# Side-chain replacements in an antibody Fv against a cupin domain protein

The target, a cupin type-2 domain-containing protein from the Rhizobium/Agrobacterium group: MMSNSFVKMHGGEEAKRFFVLGDRVERRLRISGTWLNIFDVTVPSGSRTPKHAHASPEVFRILEGSLTIWRLTDNGPEEIEASAGDIVTIPPFMVHGYANRGTSPAVFSAVVDLEMAEFIEAEGATEPPKTSPSTETIARMTAAANAYGITILAA

The starting Fv, with its heavy (HC) and light (LC) chains each numbered sequentially: VH: EVQLVQSGAEVKKPGESLKISCKGSGYPVLISWLGWVRQMPGKGLEWMGIILILNSDTRYSPSFQGQVTISADKSITTAYLQWSSLKASDTAMYYCARNDLFRGAVFAYWGQGTLVTVSS VL: DIVMTQTPLSSPVTLGQPASISCRSSQSVQHSKGLNALSWLQQRPGQPPRLLIYKASKRASGVPDRFSGSGAGTDFTLKISRVEAEDVGVYYCMQYLQLPITFGGGTKVEIK

Backbone model:
Amino acid sequence: MMSNSFVKMHGGEEAKRFFVLGDRVERRLRISGTWLNIFDVTVPSGSRTPKHAHASPEVFRILEGSLTIWRLTDNGPEEIEASAGDIVTIPPFMVHGYANRGTSPAVFSAVVDLEMAEFIEAEGATEPPKTSPSTETIARMTAAANAYGITILAA
Amino acid sequence: EVQLVQSGAEVKKPGESLKISCKGSGYPVLISWLGWVRQMPGKGLEWMGIILILNSDTRYSPSFQGQVTISADKSITTAYLQWSSLKASDTAMYYCARNDLFRGAVFAYWGQGTLVTVSS
Amino acid sequence: DIVMTQTPLSSPVTLGQPASISCRSSQSVQHSKGLNALSWLQQRPGQPPRLLIYKASKRASGVPDRFSGSGAGTDFTLKISRVEAEDVGVYYCMQYLQLPITFGGGTKVEIK
């Protein structure tokens, strides 16, 4: 039987913090020896992800603000607007992305697998970026993502 | 099960056009990068480029940019490698290869190869 | 471009004895604090390449445990603990940290 250990799930002052494409990402839960990871993500006004796909399913619970989520479904592309209290799921391999089109930050909690967590920790910066990511930075992150089983689509 | 099936061997003359194919199945084909690799007779491996079949996003090796066209038809999960005018120096084995999204392994699976012979 | 240099070019080996293949890159193939984007491929005579090792040290599915990879940054090694007749072929290292993807020149393993 595997031993269980937990990162403290409350109180943000000791959470491990990263910045991924300008979004603040804080690790809230990692169960040692398992795939289960929980991150809180703060998305500044105007921030967005590239469209991407991966084997990991994702569960987003919106905590504050609003987030526009784009998904490529079997019936074609769709956008949904998610606000505080909503839960959005991303099935395995579904192409998706998100954007904050509002004027204030959006915050969501994400449940992700080990490969996604390792990508975030490996590629996350320790300081917030001063400017939007360059084309070169996007290309480097896109290549790096493949080693974690993440496909990033060109903007 | 066989996941990458390439078109058959080709014998061509210099100046002729050619399009060879690599059909993917049994994995998430549209979102897995697929690459083309050349192996000249008795030589090593050379990366030619990669394509994402879903949207035809294509990246070429500088050595092959402008020399070949990599394309895809997503409706039949197939990638192509194409020459508008073959040279004798294009005589080689051509492989396609794809990533494994579960393990994050680049070029984890390879097609059987397509031998292209270009001679007068 | 990241240049990959393999040594030796040829490795004749007595059956049951170990083999060791070196791969050096002209610059680091390690993501920041992350993984080493280095693979080893095997090409048996008349066959397509086959993935043996990825992320420098992880064996691909179906690869015997006599194959092992090690190293980090710019210096990597593939070892075969006891060479068998089926191990005859050419072995390539491959970096995938950045485009263009580049291969080593290959090492021919043969039974003497």
């Amino acid at each position: 039987m595997m031993s269980n250990s937990f990162v403290k799930m409350h109180g943000g002052e000791e959470a491990k913090r990263f910045f991924v494409l300008g979004d603040r990402v804080e690790r809230r839960l990692r169960i040692s020896g398992t795939w289960l990871n929980i991150f809180d993500v703060t998305v500044p006004s105007g921030s967005r992800t590239p469209k991407h796909a991966h084997a990991s399913p994702e569960v987003f619970r919106i905590l504050e603000g609003s987030l526009t989520i784009w998904r490529l479904t079997d019936n074609g592309p769709e956008e949904i607007e998610a606000s505080a209290g909503d839960i959005v799921t991303i099935p395995p391999f579904m192409v998706h992305g998100y954007a904050n089109r509002g004027t204030s930050p959006a915050v969501f909690s994400a449940v992700v697998d080990l490969e996604m967590a390792e990508f975030i920790e490996a590629e996350g910066a320790t300081e917030p970026p001063k400017t939007s990511p360059s084309t070169e930075t996007i290309a480097r992150m896109t290549a790096a993502a493949n080693a974690y089983g993440i496909t990033i689509l060109a903007a | 099960e066989v996941q990458l099936v390439q078109s058959g061997a080709e014998v061509k003359k210099p100046g002729e056009s050619l399009k060879i194919s690599c059909k993917g199945s049994g994995y998430p084909v549209l979102i897995s990068w697929l690459g083309w690799v050349r192996q000249m007779p008795g030589k090593g491996l050379e990366w030619m480029g990669i394509i994402l079949i879903l949207n035809s996003d294509t990246r070429y090796s500088p050595s092959f940019q402008g020399q070949v066209t990599i394309s895809a038809d997503k409706s039949i999960t197939t990638a192509y490698l194409q020459w508008s005018s073959l040279k004798a120096s294009d005589t080689a084995m051509y492989y396609c290869a794809r990533n494994d999204l579960f393990r994050g392994a680049v070029f984890a699976y390879w097609g059987q190869g397509t031998l292209v012979t270009v001679s007068s | 471009d990241i240049v990959m240099t393999q040594t030796p070019l040829s490795s004749p080996v007595t059956l049951g004895q170990p083999a060791s293949i070196s791969c050096r890159s002209s610059q680091s193939v390690q993501h920041s604090k992350g993984l080493n984007a280095l693979s080893w491929l095997q090409q048996r005579p008349g066959q397509p390449p086959r993935l043996l090792i990825y992320k420098a040290s992880k064996r691909a599915s179906g690869v015997p445990d006599r194959f092992s990879g090690s190293g980090a940054g710019t210096d990597f090694t593939l070892k075969i603990s006891r060479v068998e007749a089926e191990d005859v072929g050419v072995y390539y290292c491959m970096q995938y940290l950045q485009l263009p993807i580049t291969f080593g020149g290959g090492t021919k393993v043969e039974i003497k």

Every structure and every effect on binding described here was predicted by computation, and none was measured.

## 1. LC Ser32Arg

The replacement LC Ser32Arg, in CDR-L1, was predicted to bind better than the starting design. Serine had only grazed target Ala122. Arginine lay against target Ala122 and Glu123, forming a salt bridge with the glutamate and a hydrogen bond to its backbone. Next door, LC His31 gained contact with target Phe119 and a hydrogen bond to target Tyr148. Both the charge pairing and the better-seated histidine may have contributed. This variant became the parent, the design on which further replacements were made.

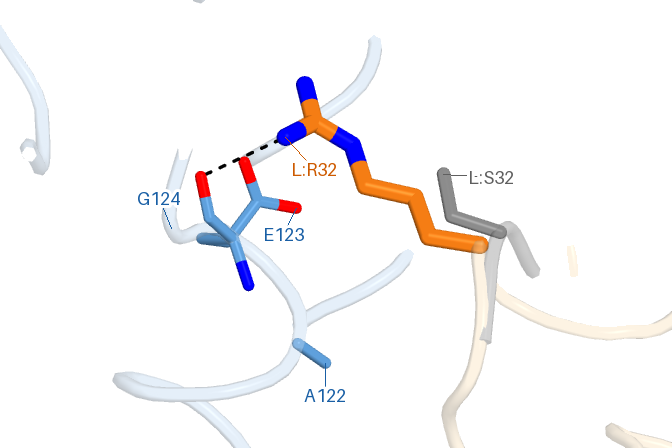
LC Ser32Arg beside target Ala122, Glu123 and Gly124, with the old side chain in gray, the new one in orange and target residues in blue. Only one of the repeated predictions is pictured each time, with dashes for its possible hydrogen bonds; the description keeps to bonds found in a majority of the models.

## 2. HC Pro28Tyr/LC His31Asn

Combining HC Pro28Tyr in CDR-H1 with LC His31Asn in CDR-L1 gave a variant that ranked worse, and the parent was kept. Tyrosine met target Phe93, as proline had. Histidine had nestled among target Phe119, Ala122, Glu123, Ala144 and Tyr148, hydrogen-bonding to Glu123 and Tyr148, but the smaller asparagine retained only the bond to Tyr148. Losing the ring probably outweighed new HC contacts elsewhere, although the replacements were not tested separately.

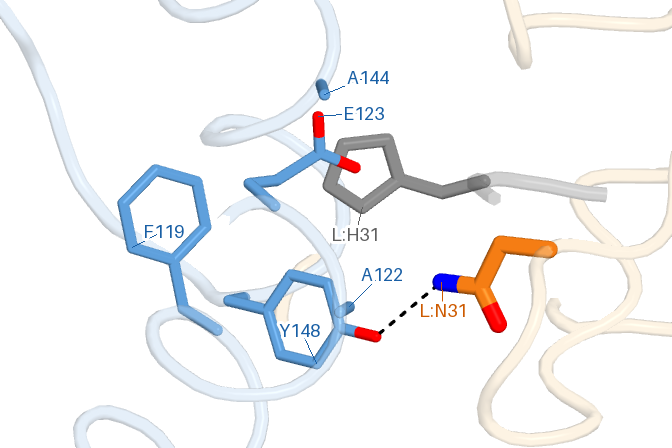
LC His31Asn among target Phe119, Ala122, Glu123, Ala144 and Tyr148.

## 3. HC Phe102Tyr

In CDR-H3, HC Phe102Tyr scored above the parent and was carried forward. Either ring rested against target Ala55 and Phe93, and no new hydrogen bond appeared, so the contacts did not explain the gain.

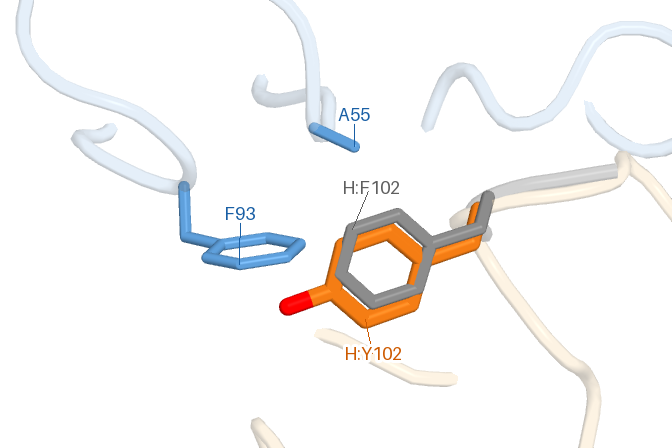
HC Phe102Tyr with target Ala55 and Phe93.

## 4. LC Lys55Glu

The CDR-L2 replacement LC Lys55Glu was expected to hurt binding severely and was dropped. Lysine had formed a salt bridge with target Glu115, whereas the variant could not be placed reliably on the target. In the parent's arrangement, the new carboxylate would have faced another negative charge, plausibly turning attraction into repulsion.

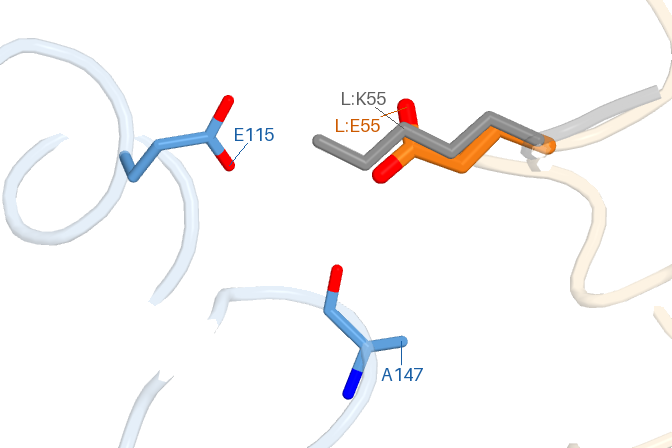
LC Lys55Glu, overlaid on the parent's pose, near target Glu115 and Ala147.

## 5. HC Tyr102Arg/LC Gln for Arg32

The variant HC Tyr102Arg/LC Arg32Gln ranked better and became the new parent. At HC position 102, arginine kept the contacts with target Ala55 and Phe93; its aliphatic stem and flat guanidinium group can both lie against an aromatic ring. At LC position 32, glutamine gave up the salt bridge to target Glu123 and only brushed that residue and Ala122. The bridge was thus dispensable in this combination, but the contacts did not reveal which replacement brought the gain.

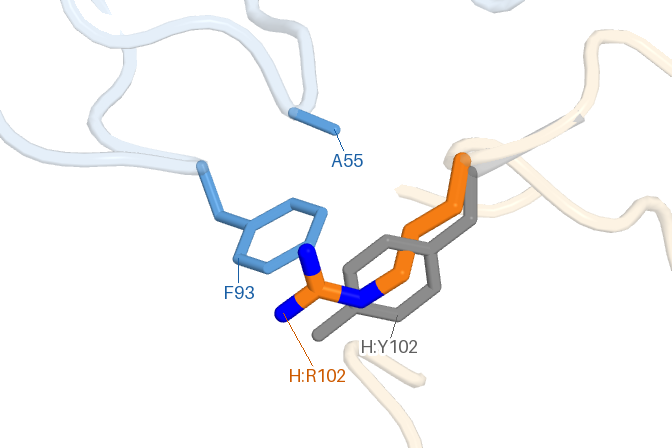
HC Tyr102Arg next to target Ala55 and Phe93.

## 6. LC Lys55Ile

With LC Lys55Ile, the design scored far below the parent, so lysine stayed. Isoleucine could not pair with target Glu115 and made only a glancing contact with target Ala147. LC His31 also lost its hydrogen bond to target Glu123. Since a neutral side chain and an acidic one both fared badly here, the salt bridge itself appeared to matter, beyond any need to avoid repulsion.

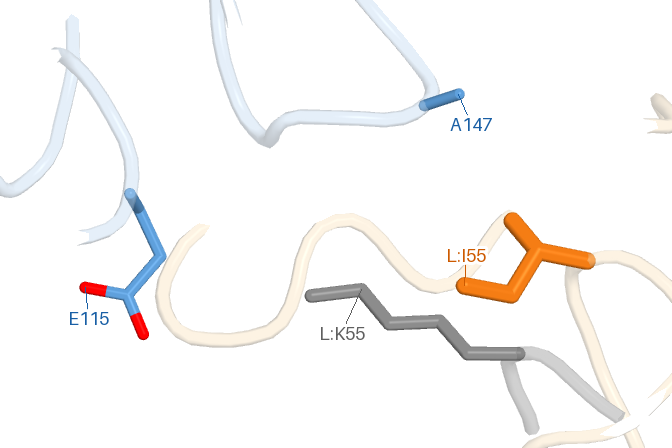
LC Lys55Ile with target Glu115 and Ala147.

## 7. HC Ile31Phe

HC Ile31Phe, in CDR-H1, was predicted to bind far worse and was set aside. Isoleucine had fitted against target Ala53 and Phe93 while its backbone hydrogen-bonded to target Thr151. No trustworthy binding geometry emerged for the variant. Both side chains are hydrophobic, so shape was the likely difficulty: a rigid phenyl ring may not have fitted where the loop ran so close to the target.

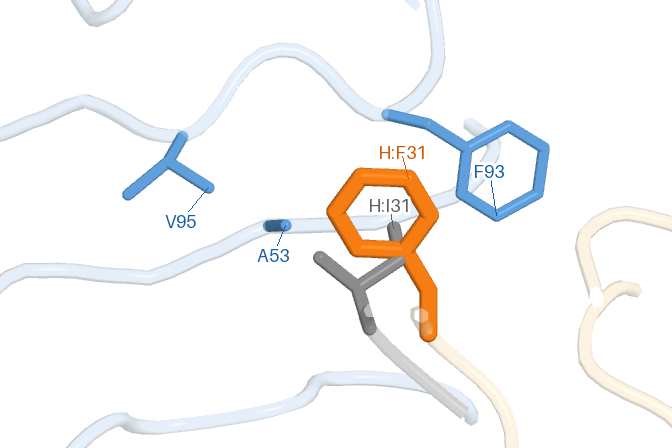
HC Ile31Phe beside target Ala53, Phe93 and Val95.

## 8. LC Leu35Tyr

The CDR-L1 variant LC Leu35Tyr ranked far worse than the parent and was not kept. Leucine had covered target Ala147 and Tyr148, with a hydrogen bond from its backbone to Tyr148. Tyrosine still contacted those residues but exchanged that bond for one to the backbone of target Ala144. Elsewhere, LC Lys55 engaged target Ala147 and HC Arg102 left target Ala55. The larger ring may have shifted the Fv in a way that the new contacts could not offset.

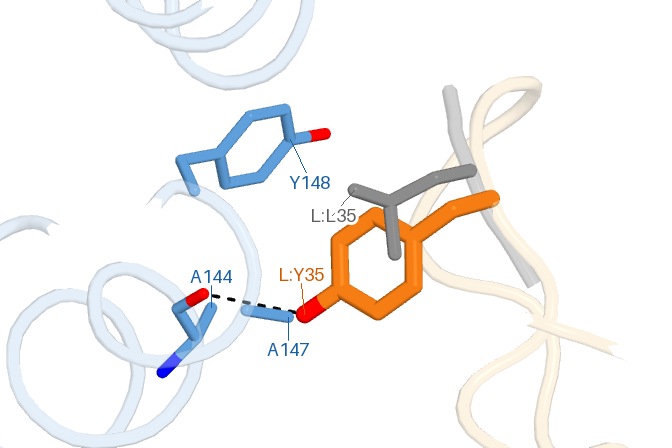
LC Leu35Tyr with target Ala144, Ala147 and Tyr148.

## 9. HC Arg59Tyr/LC Leu35Glu

Together, HC Arg59Tyr in CDR-H2 and LC Leu35Glu were expected to hurt binding greatly, and neither was retained. Arginine had scarcely reached target Ala154, and tyrosine instead met target Ala139. Glutamate stayed against target Tyr148 but lost leucine's backbone hydrogen bond and its contact with target Ala147. It also brought a negative charge close to target Glu118. That repulsion was a plausible cause, though a share from the HC replacement could not be excluded.

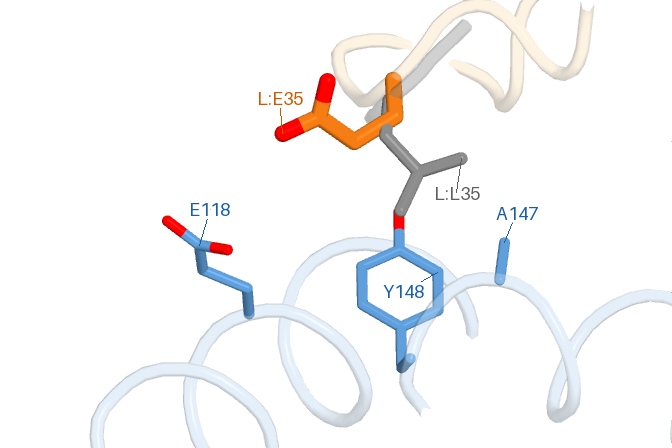
LC Leu35Glu near target Glu118, Ala147 and Tyr148.

## 10. HC Leu101Met/HC Arg102Asn

The neighboring CDR-H3 replacements HC Leu101Met/HC Arg102Asn scored about level with the parent, which remained in place. Leucine had touched target Phe93 and Gly149; methionine kept Phe93 and reached target Ala53 and His54 instead of Gly149. Asparagine only skimmed target Ala55 and Phe93, where arginine had lain firmly. The flexible methionine may have compensated for the shorter asparagine, or each change may have mattered little.

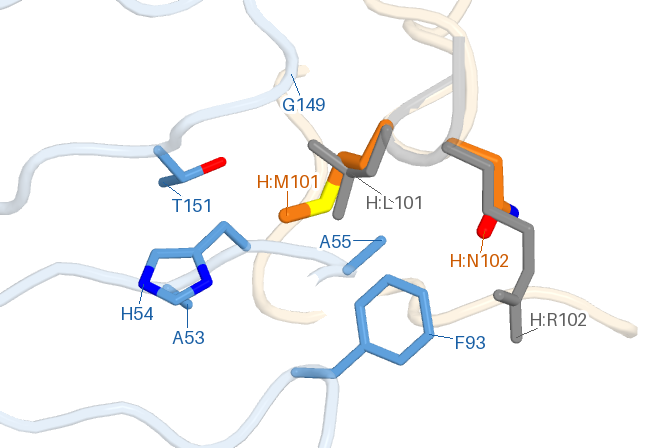
HC Leu101Met/HC Arg102Asn among target Ala53, His54, Ala55, Phe93, Gly149 and Thr151.

## 11. LC His31Tyr/LC Gln32Ser

A variant carrying LC His31Tyr/LC Gln32Ser was predicted to bind worse and was discarded. Tyrosine leaned on target Ala147 and Tyr148 but lacked histidine's hydrogen bonds to target Glu123 and Tyr148. Serine, like glutamine, made only faint contact. As in variant 2, the result suggested that the compact, polar imidazole suited this site, but again the histidine replacement was not isolated.

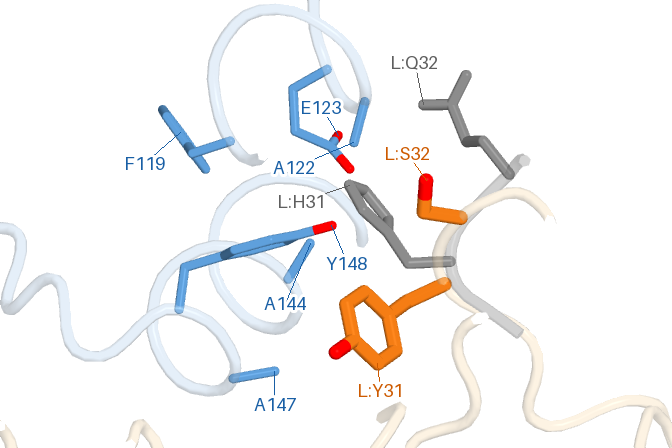
LC His31Tyr/LC Gln32Ser with target Phe119, Ala122, Glu123, Ala144, Ala147 and Tyr148.

## 12. HC Leu52Arg

In CDR-H2, HC Leu52Arg ranked far worse, leaving the parent unchanged. Leucine had lain across target Thr151 and Leu153. Arginine kept the Leu153 contact and hydrogen-bonded to Thr151 and the backbone of target Ile152. However, the hydrogen bonds from HC Ile31 to target Thr151 and from HC Trp33 to target Asn146 disappeared. The long, charged side chain probably disturbed CDR-H1, and it may also have been costly to strip of water on this largely nonpolar patch.

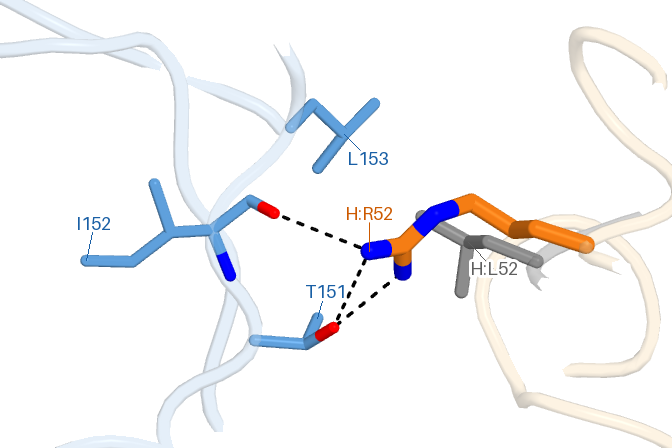
HC Leu52Arg alongside target Thr151, Ile152 and Leu153.

## 13. HC Leu101Tyr

HC Leu101Tyr scored far below the parent and was rejected. Tyrosine kept leucine's contact with target Phe93 but not with target Gly149. Its loop neighbors also lost their hold, HC Arg102 on target Phe93 and HC Val106 on target Asn146. A broad ring seemed to unseat CDR-H3, whereas the slimmer methionine had been accommodated in variant 10.

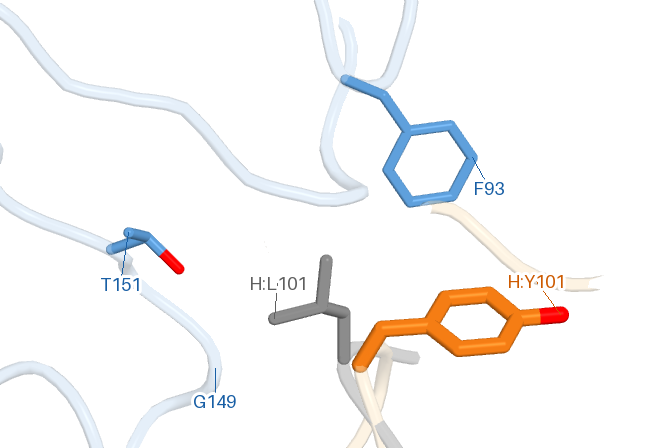
HC Leu101Tyr with target Phe93, Gly149 and Thr151.

## 14. HC Gly104Met

The CDR-H3 replacement HC Gly104Met was expected to hurt, and glycine was kept. Glycine had lightly touched the target stretch from Asn146 to Gly149. Methionine reached target Glu115 and Tyr148, and HC Asn99 gained a hydrogen bond to target Asn146. In exchange, HC Trp33 and HC Val106 parted from Asn146, and HC Leu54 from target Leu72. Making room for a side chain here apparently loosened other parts of the interface.

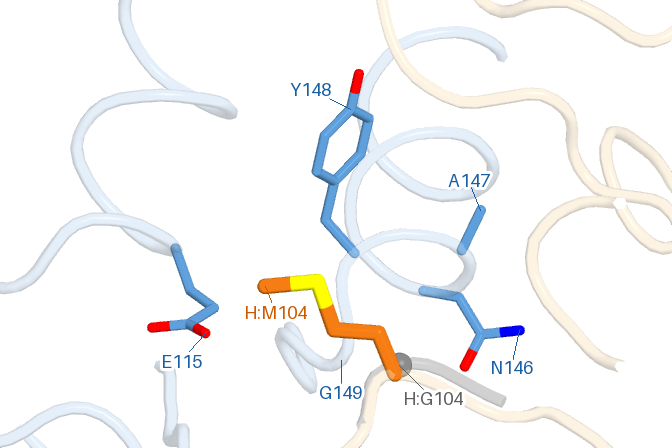
HC Gly104Met near target Glu115, Asn146, Ala147, Tyr148 and Gly149.

## 15. HC Asn99Asp

At the base of CDR-H3, HC Asn99Asp ranked worse and was not adopted. Asparagine had made marginal contact with target Asn146. Aspartate had no consistent partner on the target, and HC Val106 lost touch with Asn146. Because the two side chains are nearly the same size, the added charge or the lost hydrogen-bond donor may have altered the loop, though such sparse contacts left the cause uncertain.

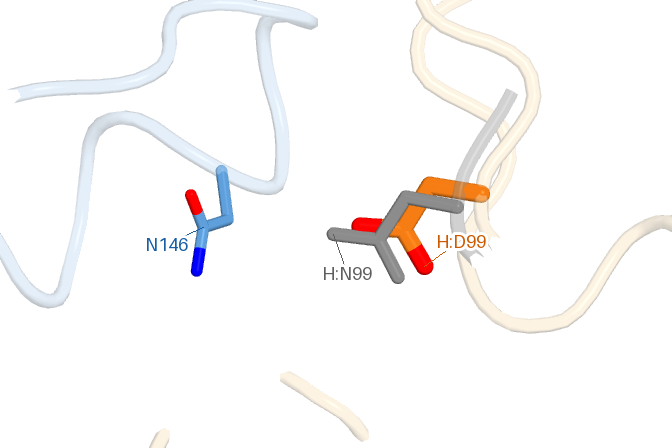
HC Asn99Asp beside target Asn146.

## 16. HC Leu101Thr

The variant HC Leu101Thr was predicted to bind worse, so leucine remained. Threonine hardly reached target Phe93 and Gly149, which leucine had covered, and both HC Ile31 and HC Arg102 lost contact with Phe93. Read alongside methionine and tyrosine, this suggested that the position needed nonpolar reach without aromatic bulk.

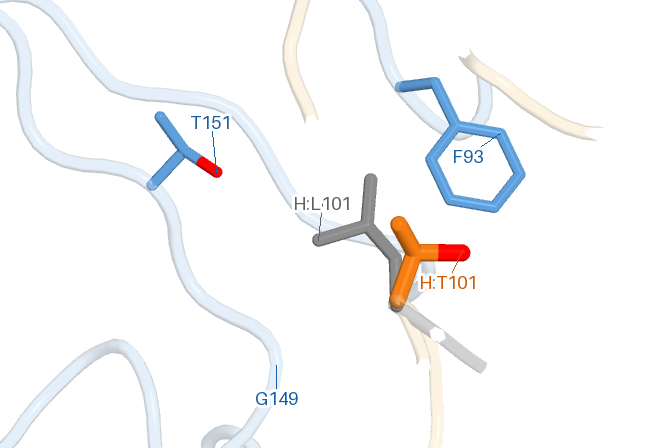
HC Leu101Thr next to target Phe93, Gly149 and Thr151.

## 17. LC Tyr96His

LC Tyr96His, in CDR-L3, scored below the parent and was left out. Either ring sat against target Ala147, but in the variant LC His31 no longer lay snugly against target Ala122 and Glu123, and HC Trp33 lost its hydrogen bond to target Asn146. The larger tyrosine may have helped to position the surrounding loops.

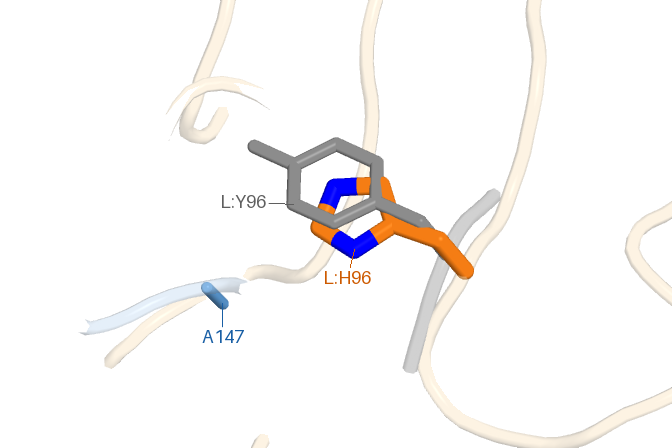
LC Tyr96His with target Ala147.

## What the target wanted from a binder

The best design overall was variant 5, which differed from the starting Fv by HC Phe102Arg/LC Ser32Gln. It ranked far better than the start, and its interface was predicted with confidence.

Its sequence: VH: EVQLVQSGAEVKKPGESLKISCKGSGYPVLISWLGWVRQMPGKGLEWMGIILILNSDTRYSPSFQGQVTISADKSITTAYLQWSSLKASDTAMYYCARNDLRRGAVFAYWGQGTLVTVSS VL: DIVMTQTPLSSPVTLGQPASISCRSSQSVQHQKGLNALSWLQQRPGQPPRLLIYKASKRASGVPDRFSGSGAGTDFTLKISRVEAEDVGVYYCMQYLQLPITFGGGTKVEIK

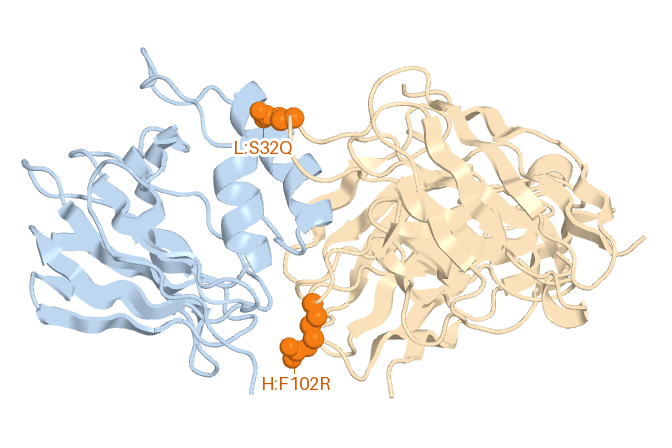
The whole final complex, with the target in pale blue, the Fv in pale orange and the side chains of HC Arg102 and LC Gln32 as orange spheres.

On the HC side, the predictions favored medium-sized aliphatic side chains: HC Ile31 and HC Leu101 around target Phe93, and HC Leu52 over target Thr151 and Leu153. HC position 102 was more permissive, with tyrosine preferred to phenylalanine and arginine present in the best design. Near target Asn146, they favored glycine at HC position 104 and a neutral asparagine at HC position 99, with HC Trp33 and HC Val106 left in contact.

On the LC side, they favored a positive charge at LC Lys55 facing target Glu115, and LC Leu35 and LC Tyr96 against the helical surface at target Ala147. LC His31, hydrogen-bonded to target Glu123 and Tyr148, also appeared worth keeping, although it was only replaced in paired variants. Adjacent LC position 32 accepted a long polar side chain and did not require a salt bridge.

The predictions disfavored aromatic rings at HC positions 31 and 101 and LC position 35, a short polar residue at HC position 101, arginine at HC position 52, and acidic side chains near target Glu115 or Glu118. New contacts seldom paid off when they came at the expense of those already holding the loops against the target.